# Designing a nanobody against the YafQ family toxin

The target is a type II toxin-antitoxin system YafQ family toxin from Pseudomonadota.

Target sequence: MRTIKRSSQFKTDYKRELKGSHAKTLDADLRAAITLLASDSQLPEHYREHALTRNWGAAGDIHIHPDLVLIYAKPVDKGKGHKDLQILRLERIGSHSDLKL

Starting nanobody (VHH), numbered sequentially along the chain: QVQLVESGGGLVQPGGSLRLSCAASRSIAGLDNVGWYRQAPGKERESVASHIRTGSTVYADSVKGRFTISRDNAKNTVYLQMNSLKPEDTAVYYCTTWDYDSNRSSWGQGTQVTVSS

Predicted complex (target, then binder):
């Protein structure tokens, strides 16, 4: 399992979403999505149903809901101990409009 | 900490079946991911099957329709039923657990599965 890291922008995005249309289910939805991403599990098809055309390099995106996008990265550590530094970084969370997608 | 012990691995012919078992030292109810990984020689570990806290099961595309994860909460045991085995299924299979709140995982020692004529 990967270690979970959160960007400063993700923390800001998260606070915004706590006041948004998905607020009631946000924590449960994130927990489920992060569980699958951190385990490198196969993702449900609807997470990829409206895949963004933007290339994020080592990053990816999933649609938790049609208008709730999680942007993440699985960085490749070029240094010693790649297994010891397996990371899932949460980069952004929000609507297409809020994330300017 | 959860201690995990796998069993049921072995040598089997292509097209055969095996059932892997994973005994947990304590309750696995409520853990966010209880599942199976595998690692073939010279390859990275890959997720095979997961039973997540929501009750959903998730499978790698390569095993869908052939493998089934299940569990017996009364016995604290997780199973992987492996049908229609192929040579590419040859690997060490690991039972795993993961807890979201602690960000901690547990791994068994692994059980070898070899699919060969």

None of these binders has been made or tested, so all structures and effects on binding are predictions.

## Contacts of the three CDR loops

The binder's Ser105, in CDR3, rests against target Met1. What does p.Ser105Trp do?

Result: The replacement is computed to be unfavorable, and the starting design remains the current lead. No reliable binding position emerges for the mutant, perhaps because the large indole ring lacks room beside the target's N-terminus.

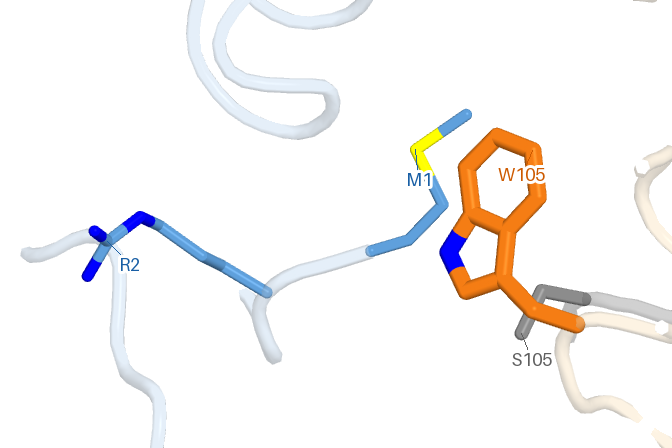
p.Ser105Trp is overlaid on the earlier pose, with the old side chain gray, the new one orange, and target Met1 and Arg2 blue. Each close-up shows one of several predicted models, with close polar atoms joined by dashes; only those that persist from model to model count as bonds in the text.

In CDR2, Ser50 forms a hydrogen bond with target Ser41. How does p.Ser50Gly fare?

Result: It is predicted to be damaging, and the mutant's placement is uncertain. Glycine has no hydroxyl to offer target Ser41, which may explain the loss.

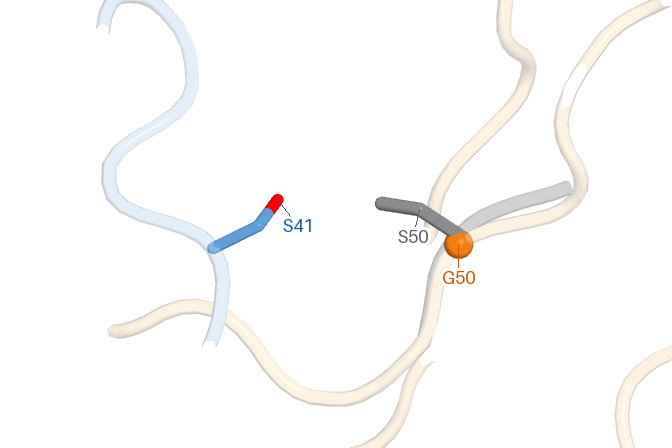
p.Ser50Gly is overlaid on the earlier pose beside target Ser41.

CDR2's Arg53 lies near the similarly charged target Arg31, while binder Tyr59 grazes target Gln42. What follows from p.Arg53Glu with p.Tyr59Ser?

Result: Together they are computed to be unfavorable. There is no dependable model of the complex, and this mutant alone cannot separate the two effects.

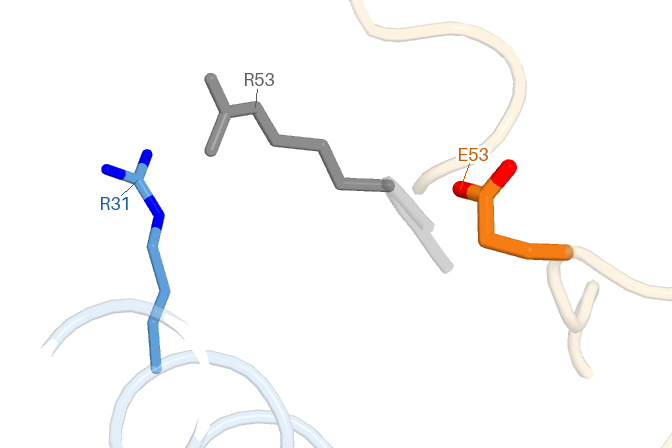
p.Arg53Glu is superimposed on the earlier pose near target Arg31.

CDR3's Tyr100 hydrogen-bonds to target Arg6 and lies against target Arg31 and Ile34, while binder Asn103 skims target Arg2, Thr3 and Ile4. What happens with p.Tyr100Asp and p.Asn103Val?

Result: This pair is predicted to be damaging, with no clear binding position. Aspartate probably cannot cover the surface that the aromatic ring does, although the valine may also contribute.

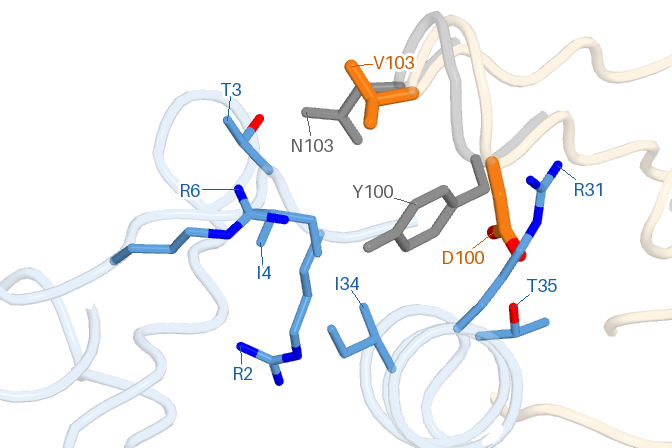
p.Tyr100Asp and p.Asn103Val are overlaid on the earlier pose near target Ile4, Arg6, Arg31 and Ile34.

Asp32, in CDR1, makes a salt bridge with target Arg31. What is the effect of p.Asp32Leu?

Result: Leucine is computed to be unfavorable here. Its contacts cannot be assigned reliably, but an uncharged side chain cannot keep the salt bridge, a likely cause.

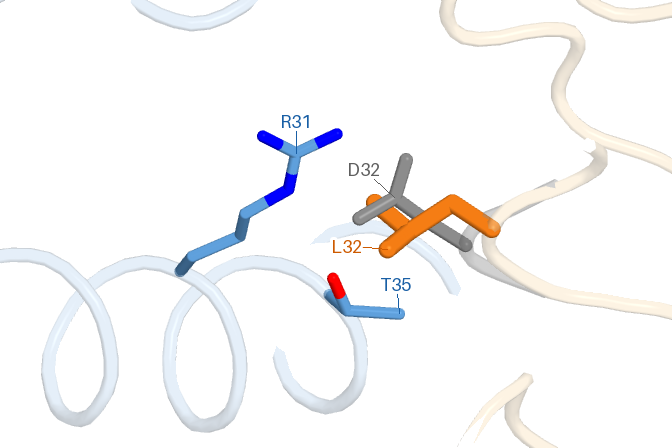
p.Asp32Leu is set on the earlier pose beside target Arg31 and Thr35.

With binder Tyr59 left intact, what does p.Arg53Glu do to the design when it reverses the positive charge near target Arg31?

Result: Alone, it is also predicted to be damaging, and the bound arrangement is unresolved. Opposite charges might be expected to attract, so the contacts do not explain this outcome.

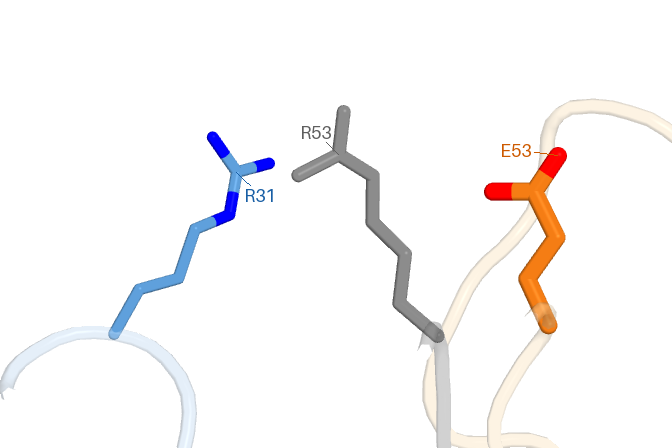
The single replacement p.Arg53Glu is overlaid on the earlier pose near target Arg31.

CDR3's Asp99 has no consistent contact with the target. How does p.Asp99Met compare with the current lead?

Result: It is predicted to be tolerated, with about the same standing, and is not kept. Methionine only brushes target Arg31, while binder Val58 loses its contact with target Gln42. Position 99 seems to contribute little directly.

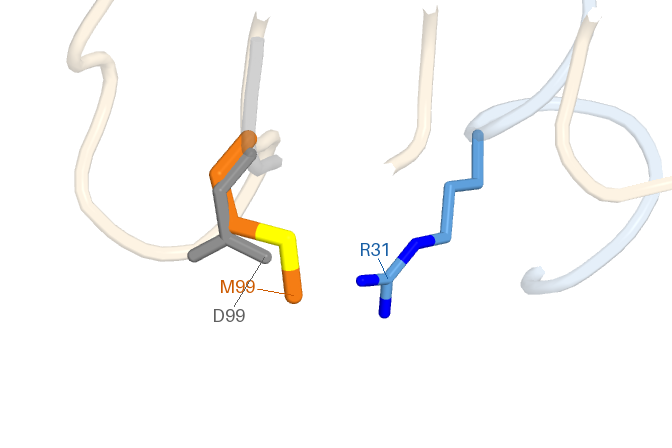
p.Asp99Met is shown with target Arg31.

Asn33, in CDR1, sits against target Thr35 and hydrogen-bonds to target Ser39. What comes of p.Asn33Asp?

Result: The mutant is computed to be unfavorable and cannot be placed with confidence. Aspartate has nearly the same shape as asparagine, so the cost may come from pressing a charge against this uncharged stretch of helix.

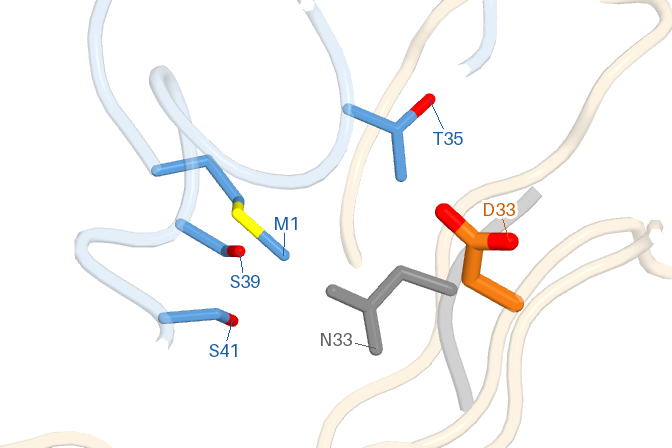
p.Asn33Asp is superimposed on the earlier pose near target Thr35 and Ser39.

In CDR2, Ile52 meets target Leu36, and Tyr59 lightly contacts target Gln42. How do p.Ile52Phe and p.Tyr59Phe fare together?

Result: The combination is predicted to be damaging, leaving no trustworthy complex. A ring at position 52 might crowd the target helix, but the hydroxyl lost from position 59 could matter too.

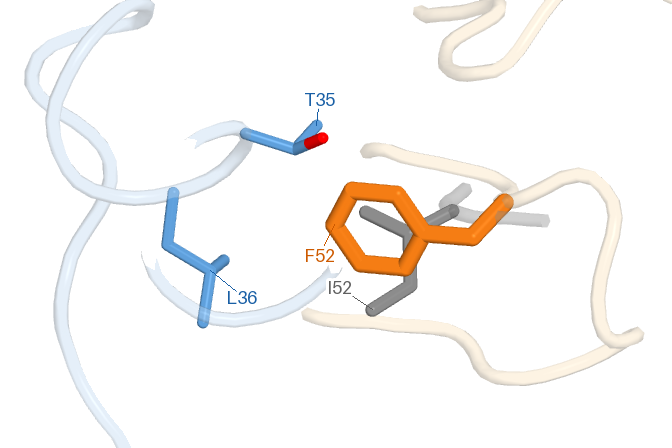
p.Ile52Phe appears beside target Thr35 and Leu36.

Binder Tyr100 spans target Arg31 and Ile34 and hydrogen-bonds to target Arg6. What does p.Tyr100Trp do?

Result: Tryptophan is computed to be unfavorable, and its contacts are uncertain. Being aromatic is apparently not enough, and the site may depend on tyrosine's particular size and hydroxyl.

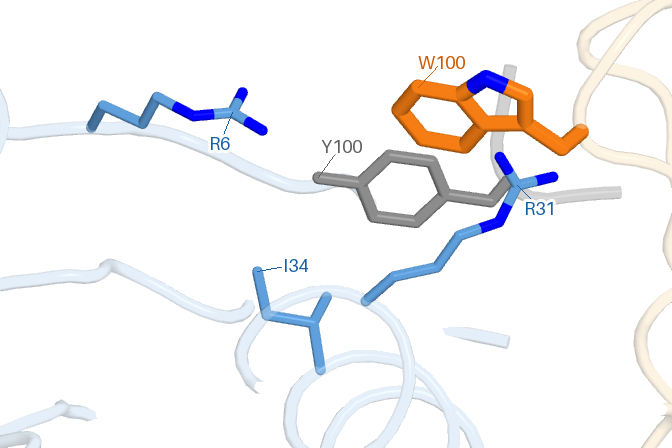
p.Tyr100Trp is overlaid on the earlier pose with target Arg6, Arg31 and Ile34.

What happens when p.Asp32Ser puts a small polar residue in place of the CDR1 aspartate that pairs with target Arg31?

Result: This replacement is predicted to be damaging, with no settled binding position. Both serine and leucine fall short, which suggests that the negative charge is what matters.

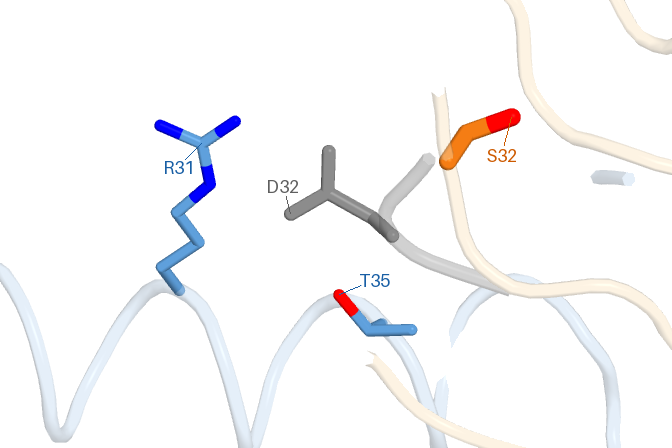
p.Asp32Ser is set on the earlier pose near target Arg31 and Thr35.

Binder Ser105 lies against target Met1. How does the design respond to p.Ser105Asn?

Result: Asparagine is computed to be unfavorable, so the starting design is still the current lead. The mutant's contacts are unclear, but like tryptophan, asparagine is larger than serine, which points to limited space.

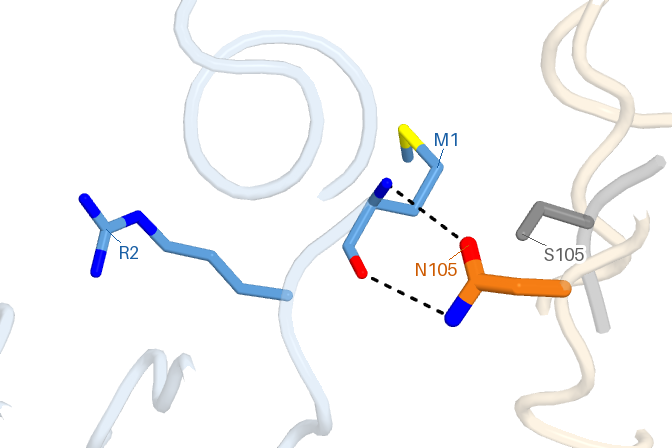
p.Ser105Asn is shown beside target Met1 and Arg2.

## The edges of CDR2 and CDR3

Ser56, in CDR2, makes no lasting contact with the target. What is the effect of p.Ser56Thr?

Result: It is predicted to be advantageous, and this mutant becomes the current lead. Threonine makes no lasting contact either, while binder Val58 loses its packing against target Gln42 and binder Asp61 its hydrogen bond to that residue. These contacts do not account for the gain.

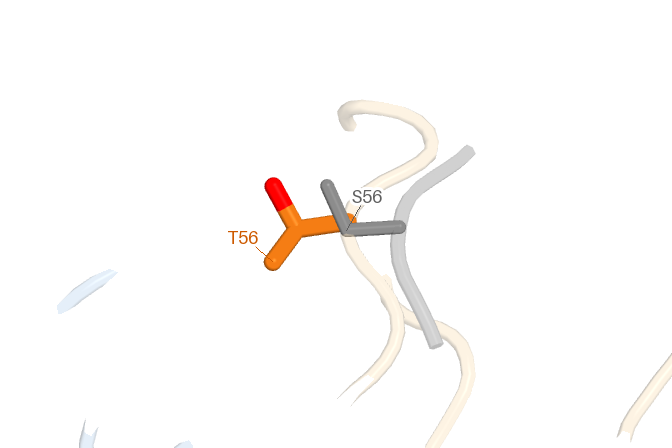
p.Ser56Thr is shown with no target residue close enough to draw.

In CDR3, Asn103 grazes target Arg2, Thr3 and Ile4, and Ser105 contacts target Met1. What follows from p.Asn103Gln with p.Ser105Ala?

Result: The pair is computed to be strongly favorable, and both join Thr56 in the current lead. Gln103 settles against target Ile4, and Ala105 keeps the contact with target Met1. Binder Tyr37, in the framework, now also meets Met1, and binder Val58 regains target Gln42. Glutamine's extra length may help it reach the target strand, while small, nonpolar alanine may suit the methionine. Neither replacement can be credited alone.

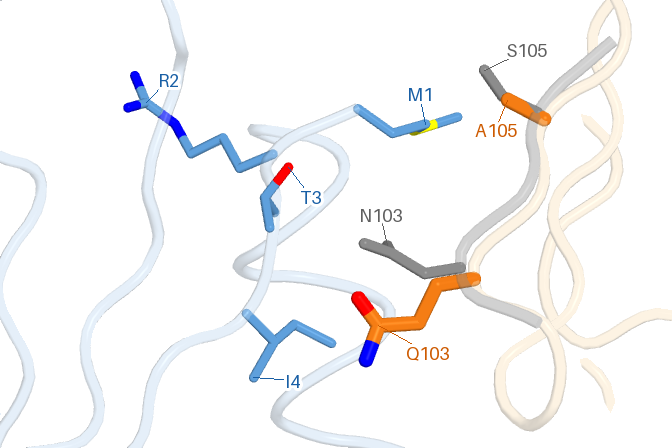
p.Asn103Gln and p.Ser105Ala appear with target Met1, Arg2, Thr3 and Ile4.

## The target helix and the loop after it

CDR1's Asn33 contacts target Thr35 and shares a hydrogen bond with target Ser39. How does p.Asn33Leu fare?

Result: Leucine is predicted to be advantageous and is carried into the current lead. It stays against target Thr35 but gives up the hydrogen bond. Elsewhere, binder Lys64 comes near the likewise positive target Arg48. A well-fitted nonpolar side chain may be worth more on this helix than an amide, which is costly to remove from water.

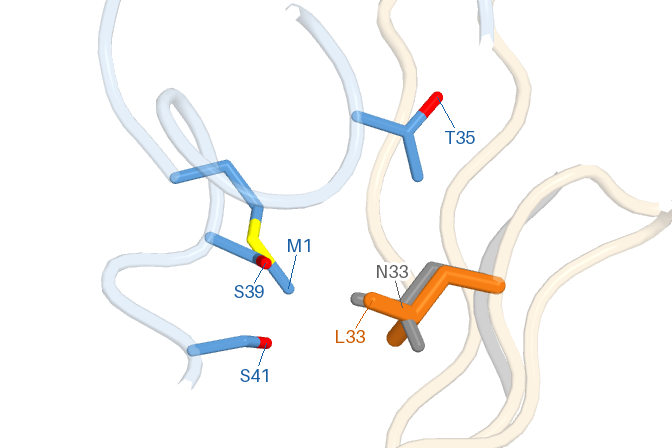
p.Asn33Leu is shown among target Met1, Thr35, Ser39 and Ser41.

Binder Leu33 now rests on target Thr35, and binder Tyr59 skims target Gln42. What do p.Leu33Val and p.Tyr59Lys do together?

Result: They are computed to be strongly unfavorable and are not kept. Val33 only brushes target Met1, Thr35 and Ser39, and Lys59 stays marginal at target Gln42. Binder Ile52 loses a contact with target Ala32, binder Val58 loses one with target Pro44, and binder Lys64 is no longer near target Arg48. Valine may be too short for the site, though the lysine could share responsibility.

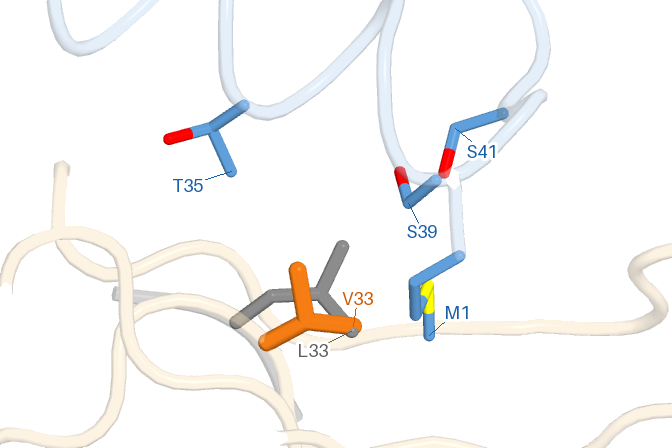
p.Leu33Val appears with target Met1, Thr35, Ser39 and Ser41.

CDR2's Ser50 hydrogen-bonds to Ser41 in the target loop. What comes of p.Ser50Tyr?

Result: This mutant is predicted to be severely damaging. Tyr50 lies against target Leu36 and Ser41 and hydrogen-bonds to the backbone of target Gln42. Binder Tyr37 and Asp61 gain hydrogen bonds to target Ser41 and Gln42, respectively. However, binder Ile52 loses target Ala32 and Thr35, and binder Val58 loses target Gln42. The bulky ring probably disturbs the neighboring packing and, like glycine, forfeits serine's own hydrogen bond. New contacts need not make up for those they displace.

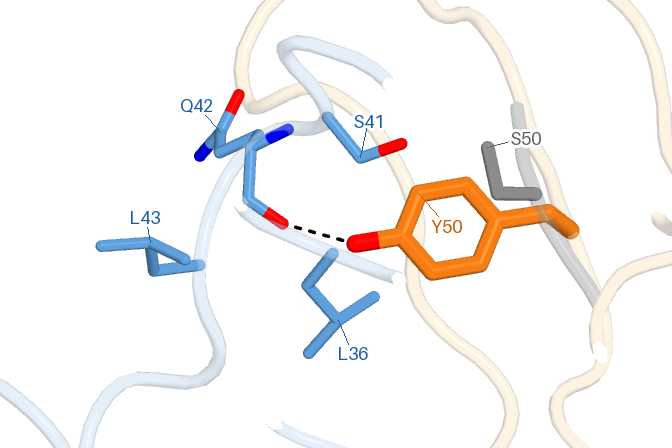
p.Ser50Tyr is shown with target Leu36, Ser41, Gln42 and Leu43.

What happens when p.Leu33Ile exchanges the CDR1 leucine on target Thr35 for its isomer?

Result: Isoleucine is computed to be unfavorable, so leucine stays. Ile33 still meets target Thr35, and binder Val58 gains target Leu36 but loses target Pro44. Binder Ile52 parts from target Ala32, and binder Lys64 from target Arg48. The valine mutant shows the same losses, suggesting that branching next to the backbone shifts how the nanobody sits.

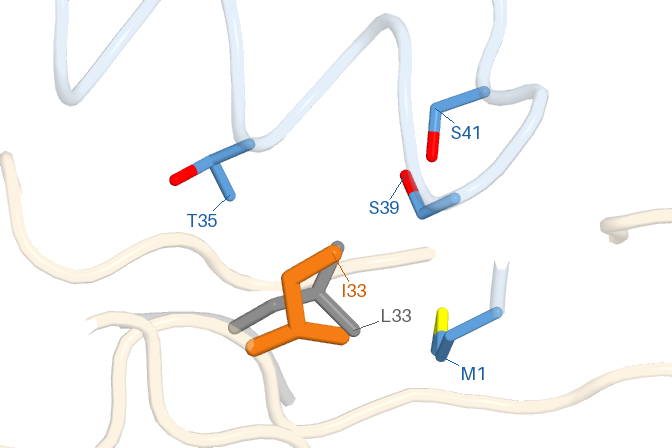
p.Leu33Ile is drawn beside target Met1, Thr35, Ser39 and Ser41.

## Position 104 in CDR3

Binder Arg104 has no stable contact with the target. How does p.Arg104Ile compare with the current lead?

Result: It is predicted to be tolerated, with essentially no change, and is not adopted. Isoleucine finds no stable partner either, and binder Lys64 moves away from target Arg48. This side chain probably has little role at the interface.

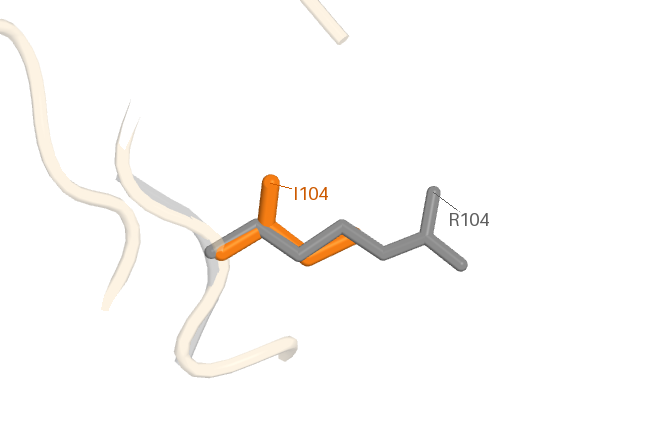
p.Arg104Ile is shown without any target residue in drawing range.

## The whole interface

The best design carries p.Asn33Leu, p.Ser56Thr, p.Asn103Gln and p.Ser105Ala. It is computed to be far more favorable than the start, and its interface is modelled with confidence.

Final sequence: QVQLVESGGGLVQPGGSLRLSCAASRSIAGLDLVGWYRQAPGKERESVASHIRTGTTVYADSVKGRFTISRDNAKNTVYLQMNSLKPEDTAVYYCTTWDYDSQRASWGQGTQVTVSS

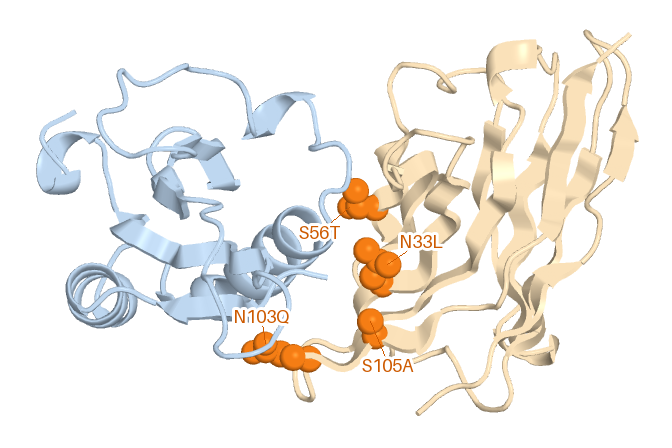
The final complex shows the target in pale blue and the binder in pale orange, with side chains that differ from the start as orange spheres.

Around target Arg31, the predictions favor salt bridges from binder Asp32 and Asp101, together with binder Tyr100, which covers target Arg31 and Ile34 and hydrogen-bonds to target Arg6. Along the helix they favor nonpolar side chains of a particular shape: leucine at 33 against target Thr35, and isoleucine at 52 against target Ala32, Thr35 and Leu36. In the following loop, the binder's small Ser50 bonds to target Ser41, and its Val58 rests on target Gln42 and Pro44.

Near the target's N-terminus, the favored pairing is glutamine at 103, reaching target Ile4, with alanine at 105 beside target Met1. Binder Trp98 and Tyr37 also support this region, though neither is varied. Threonine is preferred at 56 for reasons the contacts do not reveal.

The predictions argue against removing the charge at binder position 32, placing aspartate or a beta-branched residue at 33, enlarging 105, or exchanging Ser50 or Tyr100 for the smaller or larger residues tried. They also disfavor glutamate in place of binder Arg53, even though that arginine sits near a like charge.